A glutamate that offers its backbone for strand pairing is the most distinctive residue of this site on the R3H domain-containing protein from Cyanophyceae. It lies in a loop just beyond a helix with a hydrophobic patch rimmed by charges.

Target: MQQFLGDKLDSLDEDELCQVYPYGVSYHQLETVIRELNLPVVLTKDINKADAILALRSHARKHSNLRRMAEEYQVPVYTLKANSYTQITQSLQQVLGMEEPTTDDEPEPNRFARSGSEDDEIDALEEARLAVEEIVIPKKQPVELLPRSAKIRAMQHELVERYNLKSQSFGEEPFRRLRIYPA

Starting minibinder: MLLLKEEREIEGYNFIILIRERNGRKYLLVAMQTPEGFAMVTAFLSYPLEDSLEDIMEDAIEQIYEVIEELNN

Predicted complex (target, then binder):
Amino acid sequence: MQQFLGDKLDSLDEDELCQVYPYGVSYHQLETVIRELNLPVVLTKDINKADAILALRSHARKHSNLRRMAEEYQVPVYTLKANSYTQITQSLQQVLGMEEPTTDDEPEPNRFARSGSEDDEIDALEEARLAVEEIVIPKKQPVELLPRSAKIRAMQHELVERYNLKSQSFGEEPFRRLRIYPA
Amino acid sequence: MLLLKEEREIEGYNFIILIRERNGRKYLLVAMQTPEGFAMVTAFLSYPLEDSLEDIMEDAIEQIYEVIEELNN
């Protein structure tokens, strides 16, 4: 039995799973972790249903709206350092009451992000599409995208070709990134 | 669907802030003007569709100030 919080086992619909409200966290990476680890978590768009808020640490320290919302709805806030598989896994385990055995006040190397997950691919394609449609084409100026792996940069390049535009990678790994040129 | 596109000068740097709805999410991108054109300079973040543009814009401005701080240090 891989479930936690025993009372939730007695009802078999989504209202019985742990409801997590993401705030500034990669929705696609959350879904990937939940699916791959078969966690008893469902993401919610409704704060009234949320058992927990999951937020990026940098946003949580400065966002008074997040603190006000957490207090108003009486929902605990859990934070993560980065949108990585490891950090998302650890944060969801904390939400589920599964204590992480690490004593980790230390930053953890983010190896998962460098391996290029499917969620990185979706985000990278959306980044490239937005850059092309909203900057490169209307302003007729080059745009340099965020650093990505070679696999992901190749996917971005292919997307850019569909717009009949040219692009080229610049920089050295791990900071190498695609630059998109206007027609 | 593009929900917001704003251009702002902050501490001598020029930025484009983009918020776009796609696939049931809101996406935030920030680009900074450079001598060669523009460069994406903040984390690429997605938000639930129900988040207000005002809240996401506050997030964008906070991210911009962190970028400027790194550039100046």

Nothing here was measured: structures and outcomes alike are computed predictions.

The binder's fourth strand pairs with that glutamate, Glu144, and with Pro142, while its sheet covers the target's Leu130 and Ile135. Each variant is compared with the parent, the best design so far.

T42V is expected to enhance affinity. On the binder's fourth strand, Thr42 only grazes the target's Leu146, whereas valine rests against Phe112 in a shifted pose. Binder Leu29 gains Ala131, Gln33 and the Gly37 backbone hydrogen-bond to Gln141, and Phe38 leaves Ile135, Lys139 and Gln141. Swapping a hydroxyl for a methyl plausibly suits these hydrophobic neighbours. This variant becomes the parent.

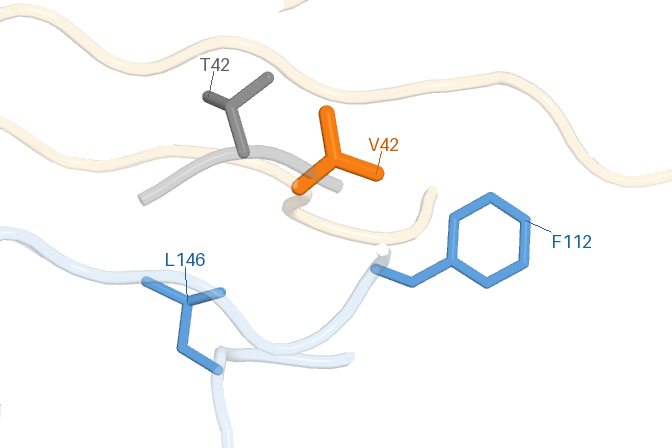
T42V near target Phe112 and Leu146, with the old binder laid onto the new pose, the old side chain gray, the new one orange and target residues blue. The close-ups each come from a single predicted structure, whose polar contacts are dashed; some don't hold up in repeat predictions, and the text doesn't count them.

A31D leaves predicted affinity about the same. Alanine on the third strand brushes the target's Ile135, and aspartate packs against it, though a charge is a poor partner for isoleucine. Binder Asp59 gains a hydrogen bond to target His59, while Lys5 and Glu7 lose their salt bridges to Glu134 and Lys139. The changes may offset each other.

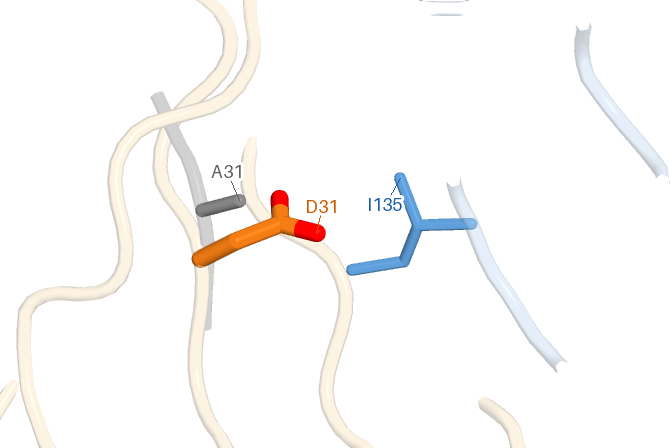
A31D beside target Ile135.

L18E is also expected to make little difference. Leucine on the second strand covers the target's Leu130, Glu134 and Ile135, and glutamate lets go of Leu130. Sitting beside Glu134 looks unfavorable for an acid, but its flexible chain may let the charge reach water.

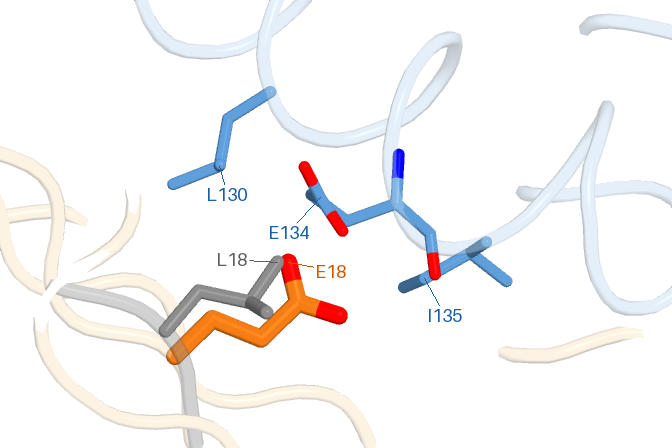
L18E with target Leu130, Glu134 and Ile135.

With R22Y, predicted affinity holds steady. The second-strand arginine forms a salt bridge with the target's Glu126 but also lies against the like-charged Arg129. Tyrosine simply packs on Glu126, so an attraction and a repulsion probably disappear together.

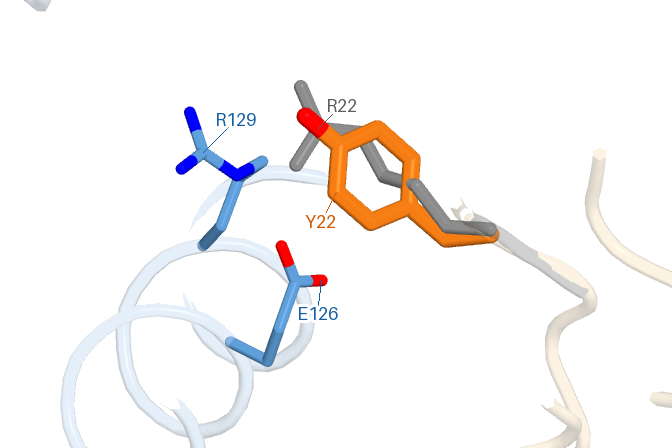
R22Y near target Glu126 and Arg129.

I56F has no appreciable effect on expected affinity. Neither side chain at this position in the binder's helix makes lasting contact with the target, which may explain the tolerance, although binder Leu29 slips off Ala131.

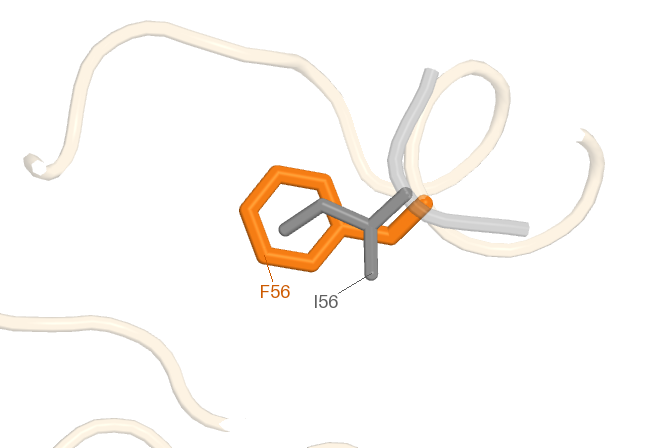
I56F, with the old binder laid onto the new pose and no target residue close enough to draw.

Q33E is predicted to bind about as well as the parent. On the third strand, a hydrogen bond to the target's Gln141 gives way to a salt bridge with Lys139, while binder Asp59 loses its bridge to Lys62. This looks like an even trade of polar contacts.

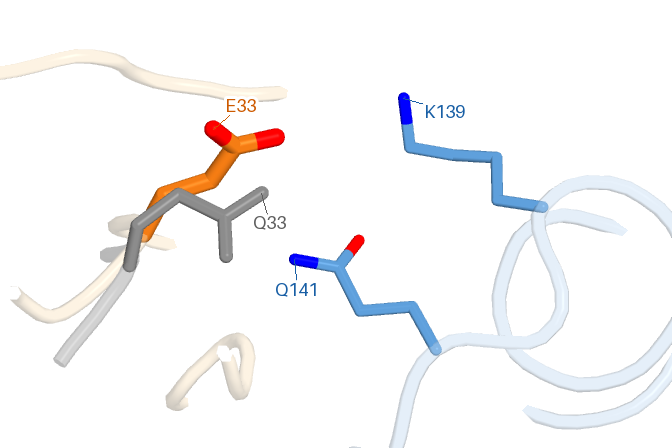
Q33E with target Lys139 and Gln141.

V42W is expected to reduce affinity. Tryptophan gives up valine's contact with the target's Phe112 and only skims Leu146. The pose moves, and despite a new salt bridge from binder Arg22 to Asp123, Leu18 comes off Leu130 and Ile135, and Arg20 parts from Glu133. The indole seems too bulky for the parent's arrangement, so valine stays.

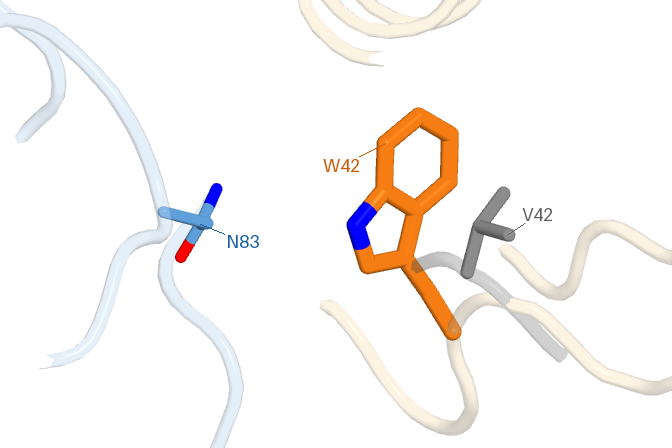
V42W with target Asn83, the old binder laid onto the new pose.

For V41F, expected affinity is essentially unchanged. Valine on the fourth strand pairs with the backbone of the target's Glu144 and packs on Leu145 and Leu146. Phenylalanine keeps all this and reaches Glu127, Ala131, Ile135 and Val143. However, binder Leu29 loses Ala131 and Lys5 its bridge to Glu134, so the ring may largely replace contacts instead of adding to them.

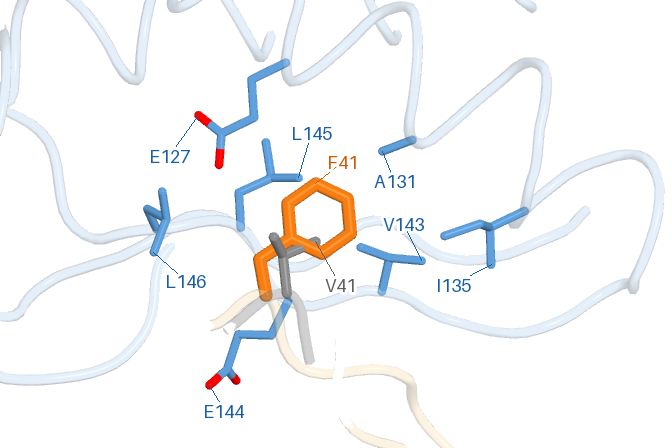
V41F among target Glu127, Ala131, Ile135 and Val143 to Leu146.

F38W is expected to reduce affinity. Phenylalanine on the fourth strand lies against the target's Pro142, Glu144 and Arg179. Tryptophan instead meets Ile135, Lys139, Gln141 and Val143, with a hydrogen bond to Gln141 and backbone bonds to Pro142 and Glu144. The pose shifts, however, and as with V42W, binder Leu18 leaves Leu130 and Ile135 while Arg20 loses Glu133. The local gains apparently cost too much across the sheet.

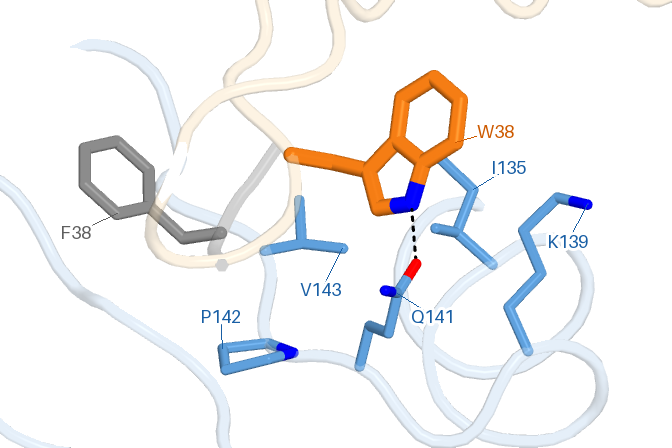
F38W with target Ile135, Lys139, Gln141, Pro142 and Val143, the old binder laid onto the new pose.

F44R is neutral for predicted affinity. The fourth-strand phenylalanine lies along the target's acidic Asp123, Glu126 and Glu127. Arginine forms a salt bridge with Asp123, but loses Glu126 and a backbone bond to Gly116, and approaches the positive Arg148. These costs may cancel the benefit of complementary charge.

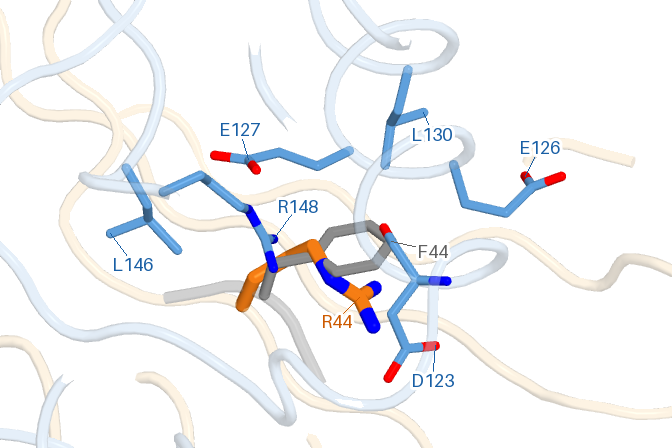
F44R with target Asp123, Glu126, Glu127 and Arg148 among its neighbours.

Shrinking the side chain with V42A is expected to reduce affinity. Alanine loses the target's Phe112 and finds no steady replacement. In the altered pose, binder Phe38 returns to Ile135 and Lys139, but Leu18 loses Leu130 and Leu29 loses Ala131. Since threonine and tryptophan also fare worse than valine, the position seems to need a nonpolar side chain of moderate size.

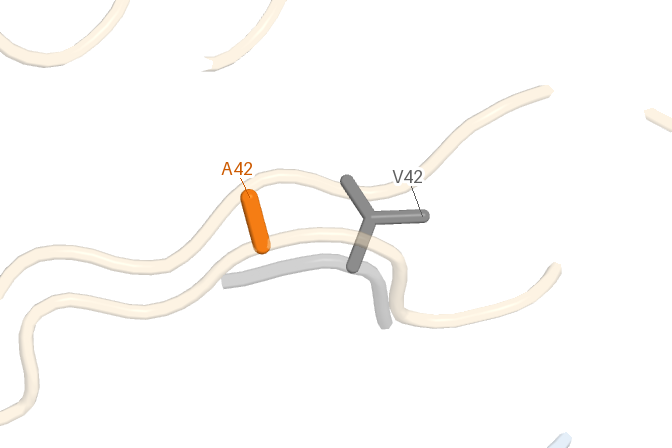
V42A, with the old binder laid onto the new pose and no target residue near enough to show.

L29W barely moves predicted affinity. Leucine on the third strand touches the target's Leu130 and Ala131. Tryptophan keeps these, extends to Glu127, Ile135 and Val143, and hydrogen-bonds to the Glu127 backbone. There appears to be room for it, but the contacts do not explain why it brings no gain.

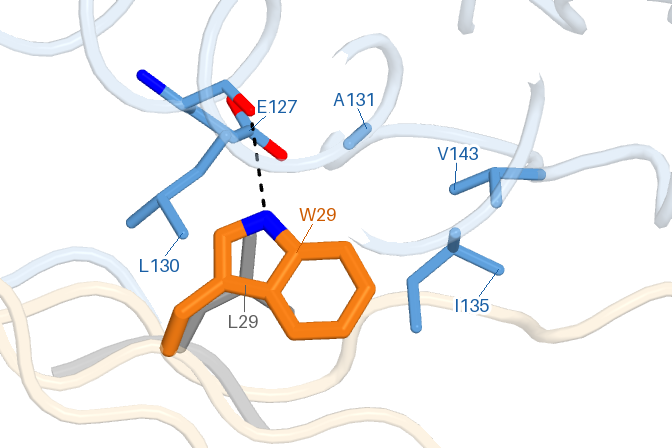
L29W against target Glu127, Leu130, Ala131, Ile135 and Val143.

Q33L likewise leaves expected affinity level. Leucine cannot make glutamine's hydrogen bond to the target's Gln141 and hardly reaches that residue. Together with Q33E, this suggests the bond contributes little.

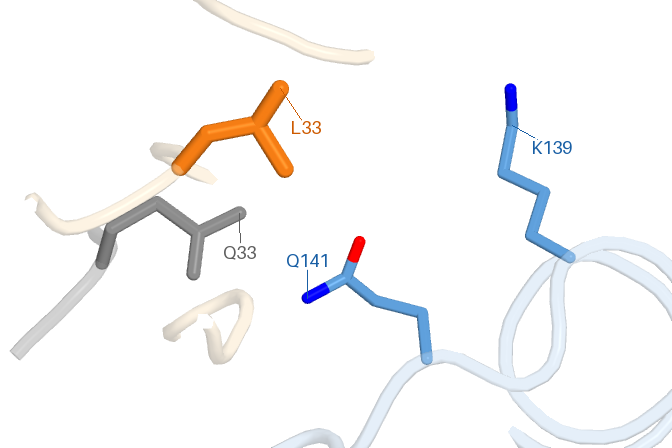
Q33L near target Lys139 and Gln141.

L29Y is expected to reduce affinity. Like tryptophan, tyrosine keeps the target's Leu130 and Ala131, adds Glu127 and bonds to its backbone, but it does not pack on Ile135 or Val143. It may bury a polar group without enough hydrophobic contact in return. Binder Met40 also loses Phe112, though that happens in neutral variants too.

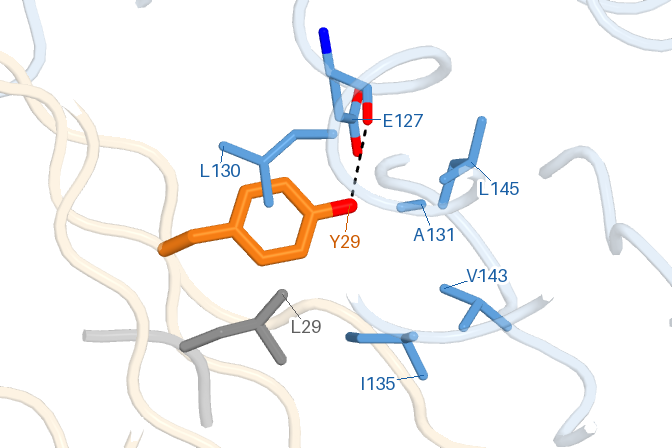
L29Y with target Glu127, Leu130, Ala131, Ile135, Val143 and Leu145.

V67T is expected to enhance affinity. Valine in the binder's helix packs on the target's Phe112, whereas threonine makes no steady contact. Its hydroxyl might suit a more exposed position, but the contacts do not account for the gain. The edit is kept.

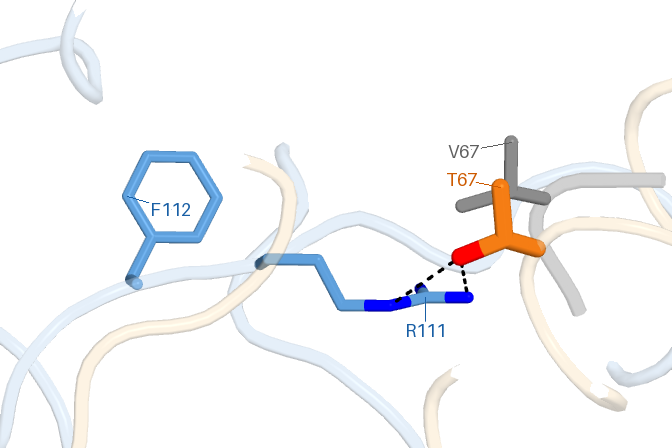
V67T near target Arg111 and Phe112.

The best design overall is T42V+V67T, predicted to bind far better than the start, with a confidently modelled interface.

Final sequence: MLLLKEEREIEGYNFIILIRERNGRKYLLVAMQTPEGFAMVVAFLSYPLEDSLEDIMEDAIEQIYETIEELNN

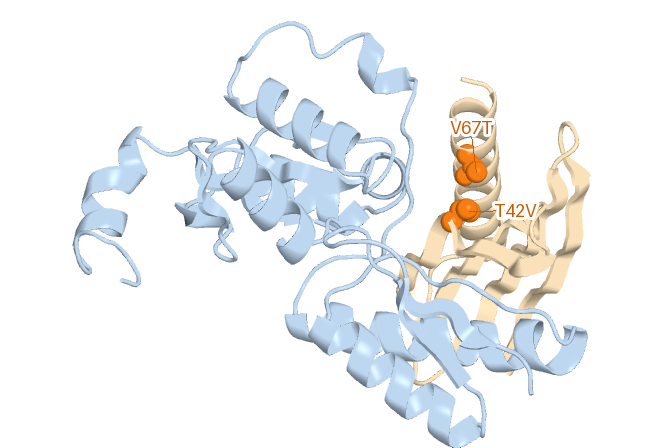
The final complex, with the target pale blue, the binder pale orange and the side chains that differ from the start as orange spheres.

The predictions favor a binder that pairs a strand with the target's Pro142 and Glu144, here through Ala39 and Val41, and covers Leu130, Ala131 and Ile135 with aliphatic residues such as Ile16, Leu18 and Leu29. Around that core, binder Lys5, Glu7, Arg20 and Arg22 meet opposite charges on Glu134, Lys139, Glu133 and Glu126, while Asp59 and Glu62 engage Arg61. Several individual contacts are replaceable, as binder positions 18, 22, 33 and 44 show.

The clearest predicted preferences in the binder are phenylalanine over tryptophan at 38, threonine over valine at 67, and valine at 42. Val42 no longer holds Phe112 steadily in the final model, so it may matter more for seating the sheet than for that contact. The models argue against alanine or tryptophan at 42, tyrosine at 29, and extra bulk that wins local contacts while pulling the sheet off Leu130 and Ile135.